Client: This site on the N-terminal E2 ubiquitin-conjugating enzyme mixes greasy side chains with a strand edge and polar groups. How does a minibinder cover the former while giving the latter hydrogen-bond partners?

The target is: TVFCSFDYVFLMIWIVDMEGASGTLYEGEKFQLLFKFSSRYPFDSPQVMFTGDNIPVHPHVYSNGHICLSILTEDWSPALSVQSVCLSIISMLSSCKEKRRPPDNSFYVRTCNKNPKKTKWWYHDDTC

The 64-residue starting binder is: DPGATADMDIGPNEIVMTLRMRHEGRPGVLRIRIPLKDPDSQDERALVIRMFEREIALPRLANQ

This is the structural model for those sequences.
């Protein structure tokens, strides 16, 4: 209906500022995450992506800010929180041994759905 | 967590939550900014506060 097109798609937006952990390839880098929540949160996962001026270069982070991380899609649980998601993303960045984009970055960015929850991920060894 | 703290600063156009904790042996800070669609809406503010209360309650469950 008409009034549903407003607030019921995205009830709440949260912007999270975080910093790369010391001793990692991302030490001193500042990142910004955009969280969009639906009315069914926490039973539905939030839509989460990097945004802002510094989208980190990482094998699981696309240049448009989309994040290949299973807890954001098929492994979401209502017991997870914004904090636990953020800490998982920090752990993902901290484990990186080489700053590079995913091998399919150009194709993904050109063809993907703007909502990362609707994107079917290609799960191979290190990609996701 | 003895070092863990959480603050909420309610401003006219946004609510800012600062979560301080330890992660993988290091101190960490998350600054969460929540733009308010209608700063005068008591329903919107109440929803944000309820979601914040969930955020601070859940770390107790993650006693690992």
């Amino acid at each position: 209906t008409v009034f549903c097109s407003f607030d019921y798609v995205f009830l709440m937006i949260w912007i999270v500022d975080m910093e790369g952990a010391s001793g990692t390839l991302y030490e001193g880098e500042k990142f910004q995450l955009l969280f969009k929540f639906s009315s069914r949160y926490p039973f539905d996962s939030p839509q989460v992506m990097f945004t802002g001026d510094n989208i980190p270069v990482h094998p699981h982070v696309y240049s448009n800010g989309h994040i290949c991380l299973s807890i954001l899609t098929e492994d979401w649980s209502p017991a997870l929180s914004v904090q636990s998601v953020c800490l998982s993303i920090i752990s993902m960045l901290s484990s990186c041994k080489e700053k590079r984009r995913p091998p399919d970055n150009s194709f993904y960015v050109r063809t993907c759905n703007k909502n990362p929850k609707k994107t079917k991920w290609w799960y191979h060894d290190d990609t996701c | 967590d003895p070092g863990a703290t959480a603050d909420m600063d309610i401003g006219p156009n946004e609510i800012v939550m600062t979560l301080r904790m330890r992660h993988e042996g290091r101190p960490g800070v998350l600054r969460i900014r929540i733009p308010l669609k209608d700063p005068d809406s008591q329903d919107e503010r109440a929803l944000v506060i309820r979601m914040f209360e969930r955020e601070i309650a859940l770390p107790r469950l993650a006693n690992q």

Consultant: We can compare each variant with the best design so far. All structures and binding outcomes here are computed predictions, not measurements.

Client: Is binding diminished when the binder carries Leu19Thr?

Consultant: Yes, predicted binding is diminished, so leucine stays. On the binder's second strand, Leu19 rests against target Gln83. Threonine makes no lasting contact, probably because it is too short.

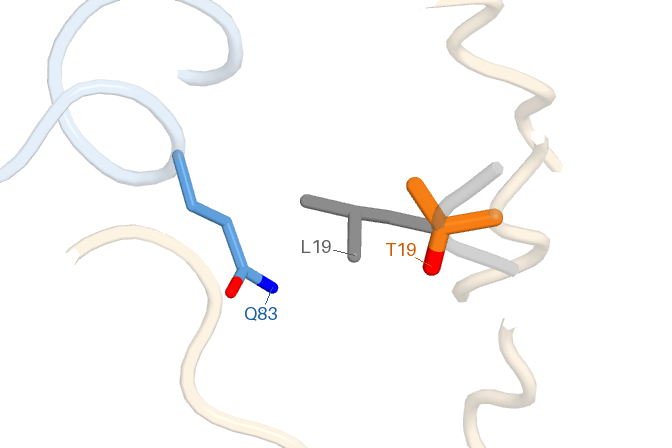
Leu19Thr is shown near target Gln83, with the old side chain gray, the new one orange and the target blue. Each close-up shows one of several predicted models, with close polar atoms joined by dashes; the discussion ignores those that don't recur across predictions.

Client: Say what Arg31Ser does to the interaction.

Consultant: It greatly loosens the modelled interaction, and arginine stays. Arg31, on the binder's third strand, pairs backbone to backbone with target Asp17. Serine could make that bond too, but the variant cannot be placed reliably, leaving the cause uncertain.

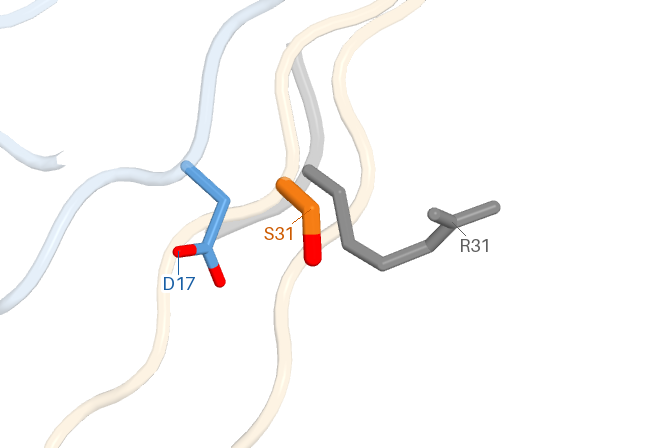
Arg31Ser is shown with target Asp17.

Client: Should Ile32Leu be avoided?

Consultant: Yes, predicted binding drops sharply, so we keep isoleucine. This third-strand residue lies against target Trp14 and Val16, whereas leucine yields no dependable binding arrangement. The two are equally large and similarly greasy, which suggests that shape matters.

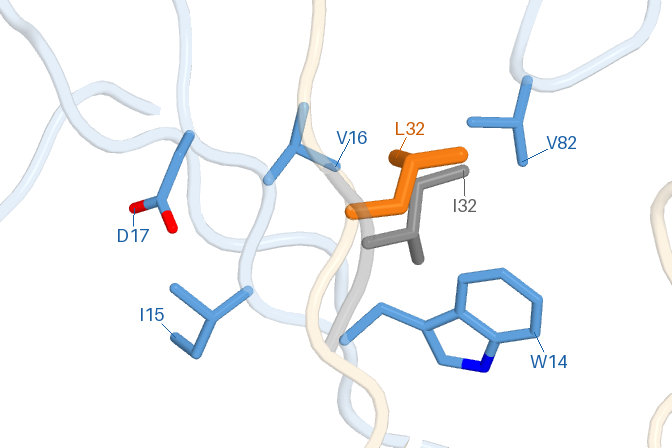
Ile32Leu is shown with target Trp14, Val16 and their neighbours.

Client: If the best design so far acquires Pro59Phe, which way does binding move?

Consultant: Upward, by prediction, and Phe59 carries forward. Proline in the binder's helix only grazes target Gln83, while phenylalanine packs against it. Removing proline may also steady the helix by restoring a backbone hydrogen-bond donor.

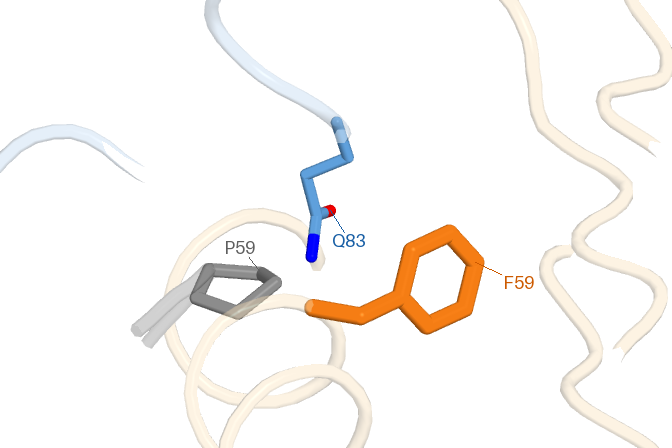
Pro59Phe is shown with target Gln83.

Client: Where does His23Leu land relative to the best design so far?

Consultant: Far below it in predicted binding, so histidine stays. From the second strand, His23 touches target Leu87 and hydrogen-bonds to its backbone and to Ser91. Leucine trades all this for contact with target Ile90, apparently a poor exchange.

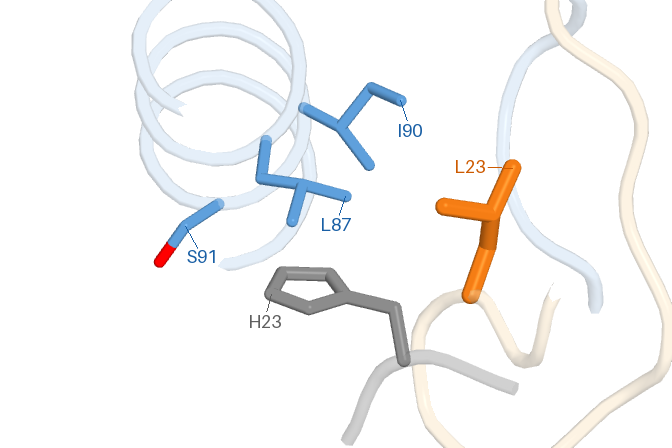
His23Leu is shown with target Leu87, Ile90 and Ser91.

Client: Is binding diminished in the His23Tyr variant?

Consultant: Yes, it is predicted to weaken, and histidine again stays. Tyrosine lies against target Leu87 and Ile90 but makes neither hydrogen bond. Keeping a ring against Leu87 may explain why it costs less than leucine.

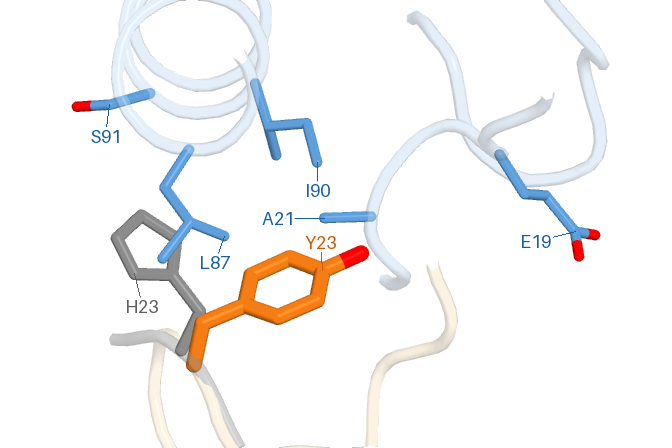
His23Tyr is shown with target residues including Leu87, Ile90 and Ser91.

Client: What does Glu55Ser do to the interaction?

Consultant: Nothing notable; the modelled interaction holds, and Glu55 remains. This helix glutamate touches target Trp14 and Val82 and hydrogen-bonds to the backbone of Val82 and Gln83. Serine keeps none of that. A new salt bridge between binder Arg31 and target Asp17 may help compensate.

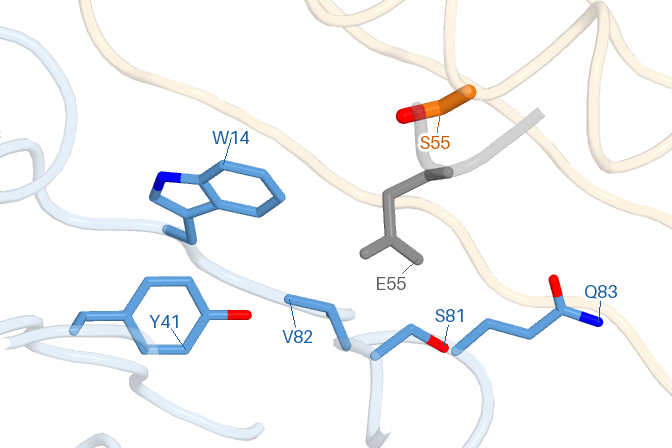
Glu55Ser is shown with target Trp14, Tyr41, Ser81, Val82 and Gln83.

Client: Should Phe59Asp be avoided?

Consultant: Not necessarily; it is predicted to be neutral, though Phe59 stays. Aspartate still touches target Gln83 and adds a hydrogen bond to it, while other contacts shift. Since such different side chains perform alike, the earlier gain may owe more to replacing proline than to adding a ring.

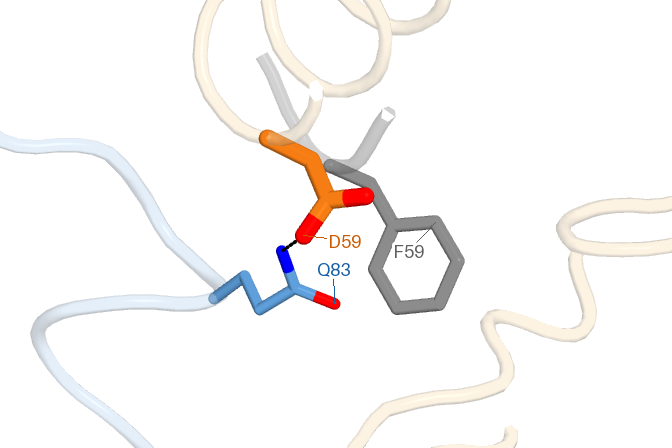
Phe59Asp is shown with target Gln83.

Client: Suppose the design acquires Gly28Val. Which way does binding move?

Consultant: Upward, the predictions say, and Val28 carries forward. Glycine on the third strand has no stable contact, whereas valine reaches target Leu87 and Ile90. Binder Met21 also gains contact with target Gln83 and Leu87. Valine plausibly covers this greasy patch while its branched shape supports the strand.

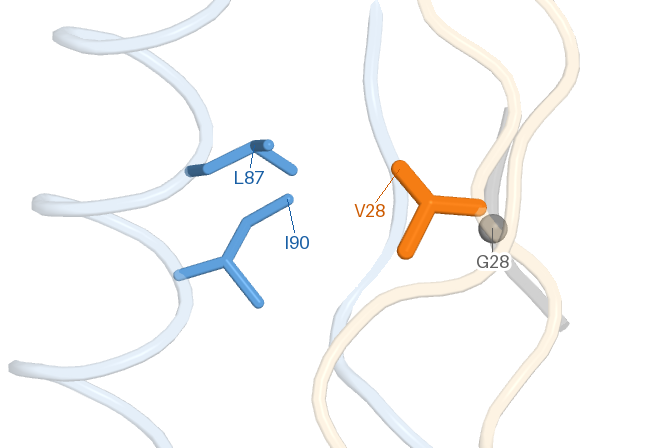
Gly28Val is shown with target Leu87 and Ile90.

Client: Where does Glu44Gln land against the best design so far?

Consultant: On par in predicted binding, so Glu44 remains. Neither side chain at this helix position steadily touches the target, which is probably why removing the charge matters little.

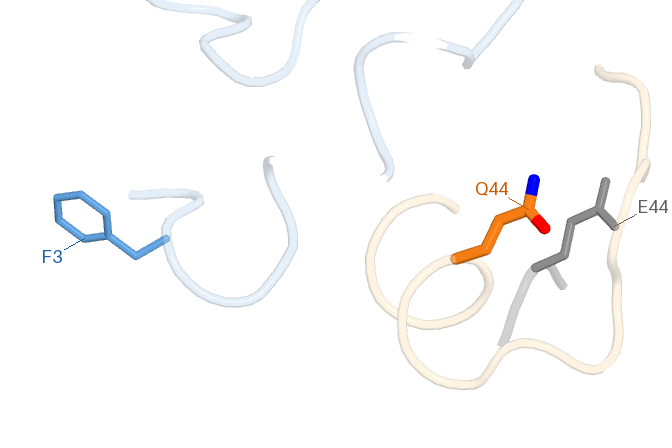
Glu44Gln is shown with target Phe3.

Client: With Val28 present, is binding diminished by His23Tyr?

Consultant: No, predicted binding is undiminished, though histidine stays. Tyrosine again touches target Leu87 and forfeits both hydrogen bonds. Val28 is the only sequence difference from the earlier comparison, so its packing on the same patch may make those bonds less necessary.

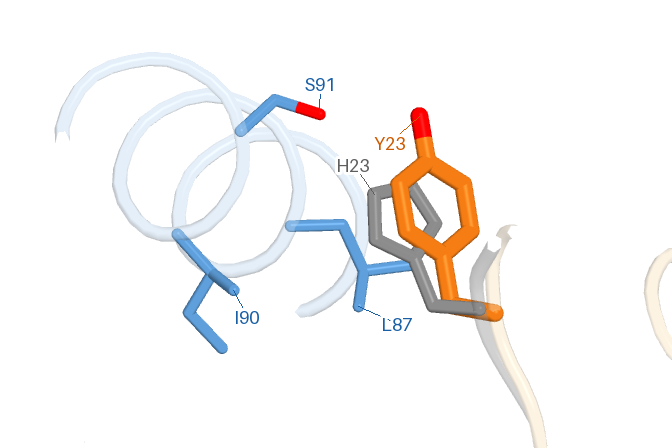
His23Tyr is shown with target Leu87, Ile90 and Ser91.

Client: Say what Ile34Ala does to the interaction.

Consultant: It tightens the modelled interaction, and Ala34 carries forward. Both residues touch target Trp14 from the third strand. Elsewhere, binder Val28 loses target Leu87 and binder Pro35 loses target Ile15, so the contacts do not explain the gain. Perhaps a smaller side chain eases crowding beside the bulky tryptophan.

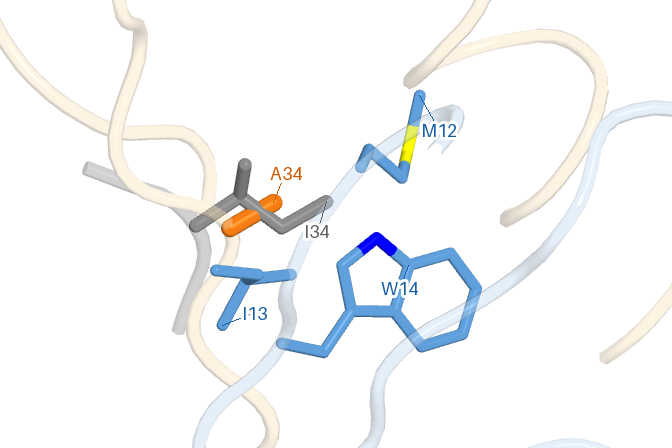
Ile34Ala is shown with target Met12, Ile13 and Trp14.

Client: Should Arg33Tyr be avoided?

Consultant: Not necessarily; the computed effect is neutral, and Arg33 remains. Both third-strand residues lie against target Ile15 and pair with its backbone. Tyrosine touches target Asp17, but the salt bridges to it from binder positions 31 and 33 disappear. Strand pairing and packing therefore seem more important here than charge.

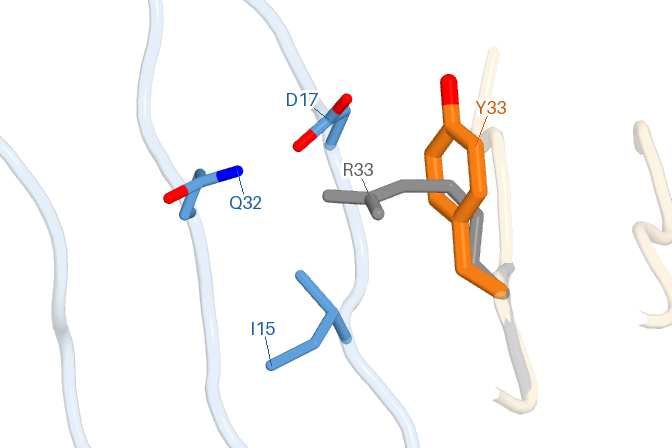
Arg33Tyr is shown with target Ile15, Asp17 and Gln32.

Client: If the design takes on Ala62Gly, where does binding go?

Consultant: Probably nowhere; the prediction stays flat, and Ala62 remains. This helix alanine only brushes target Gln83. With glycine, that touch and binder Asn63's hydrogen bond to Gln83 vanish, suggesting that the helix end contributes little.

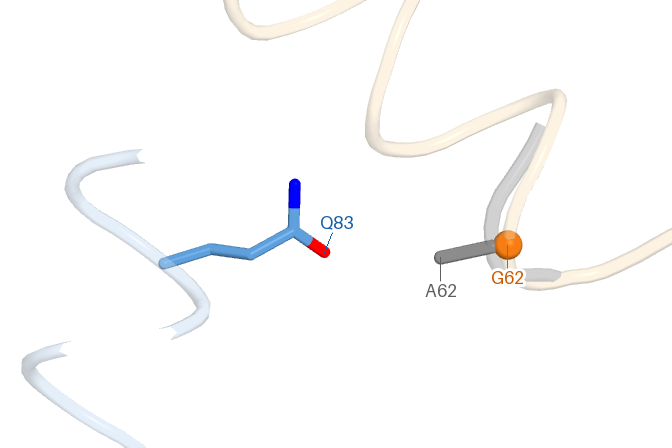
Ala62Gly is shown with target Gln83.

Client: Where does Ile32Phe land relative to the best design so far?

Consultant: Level with it in predicted binding, so Ile32 stays. Phenylalanine keeps target Trp14 and Val16 and also reaches Val82 and Gln83, while binder Met21 and Leu58 lose contacts. The position evidently accepts more bulk, at least in this design. The contacts do not reveal why leucine fares so much worse in the starting one.

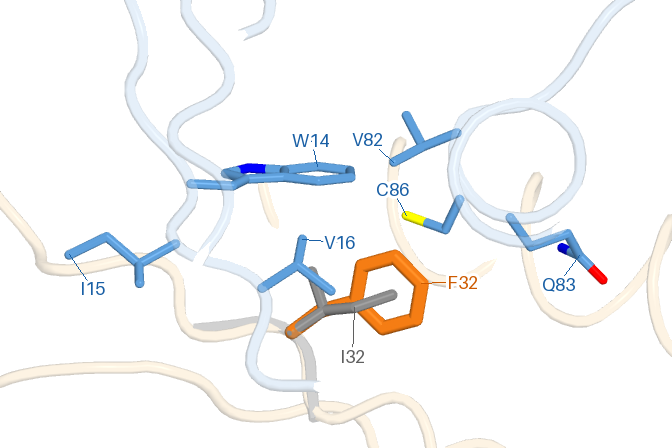
Ile32Phe is shown with target residues including Trp14, Val16, Val82 and Gln83.

Client: Is binding diminished in the Glu24Gly variant?

Consultant: No, it is predicted to hold, and Glu24 remains. Glycine gives up this loop residue's hydrogen bond to target Ser91, and binder His23 loses its bond to the target's Leu87 backbone. Competition from water may leave these bonds worth little.

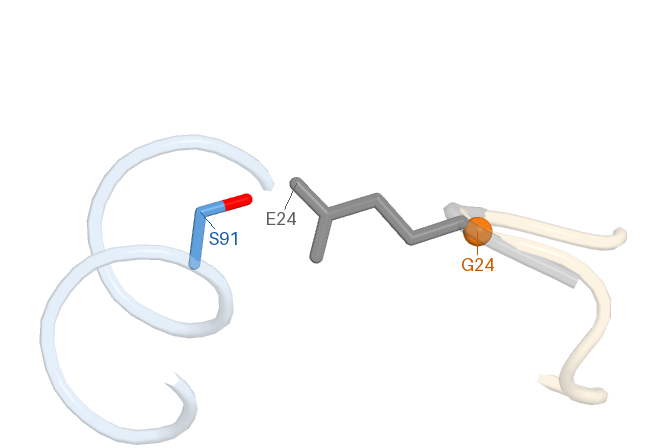
Glu24Gly is shown with target Ser91.

Client: Which design is best overall?

Consultant: The one combining Gly28Val, Ile34Ala and Pro59Phe. Its predicted binding is far better than the start's, and its interface is modelled with confidence.

Its sequence is: DPGATADMDIGPNEIVMTLRMRHEGRPVVLRIRAPLKDPDSQDERALVIRMFEREIALFRLANQ

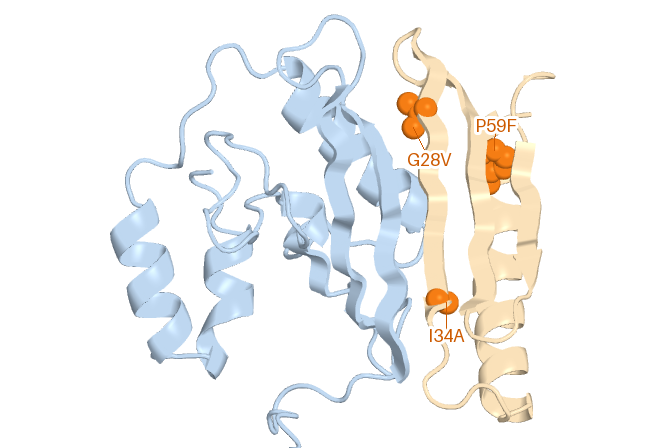
The final complex shows the target in pale blue and the binder in pale orange, with side chains that differ from the start as orange spheres.

Client: So what does this target want from a binder?

Consultant: The predictions favor a strand whose positions 31 and 33 pair with the backbone of target Asp17 and Ile15. Arginine is preferred to serine at 31, while 33 accepts arginine or tyrosine. Around target Trp14 and Val16, they favor fitted hydrophobic groups on the binder: Leu30, isoleucine or phenylalanine at 32, and a small alanine at 34.

Along the target helix bearing Gln83, Leu87 and Ile90, they favor binder Leu19, Val28 and His23, with tyrosine tolerated at 23 once Val28 is present. The binder's helix does better with phenylalanine or aspartate than proline at 59. Its Met51 and Arg54 engage the region around target Tyr41, though no variant tests them.

The predictions argue against Leu19Thr, His23Leu, Arg31Ser and Ile32Leu, and are indifferent to the replacements examined at binder positions 24, 44, 55 and 62.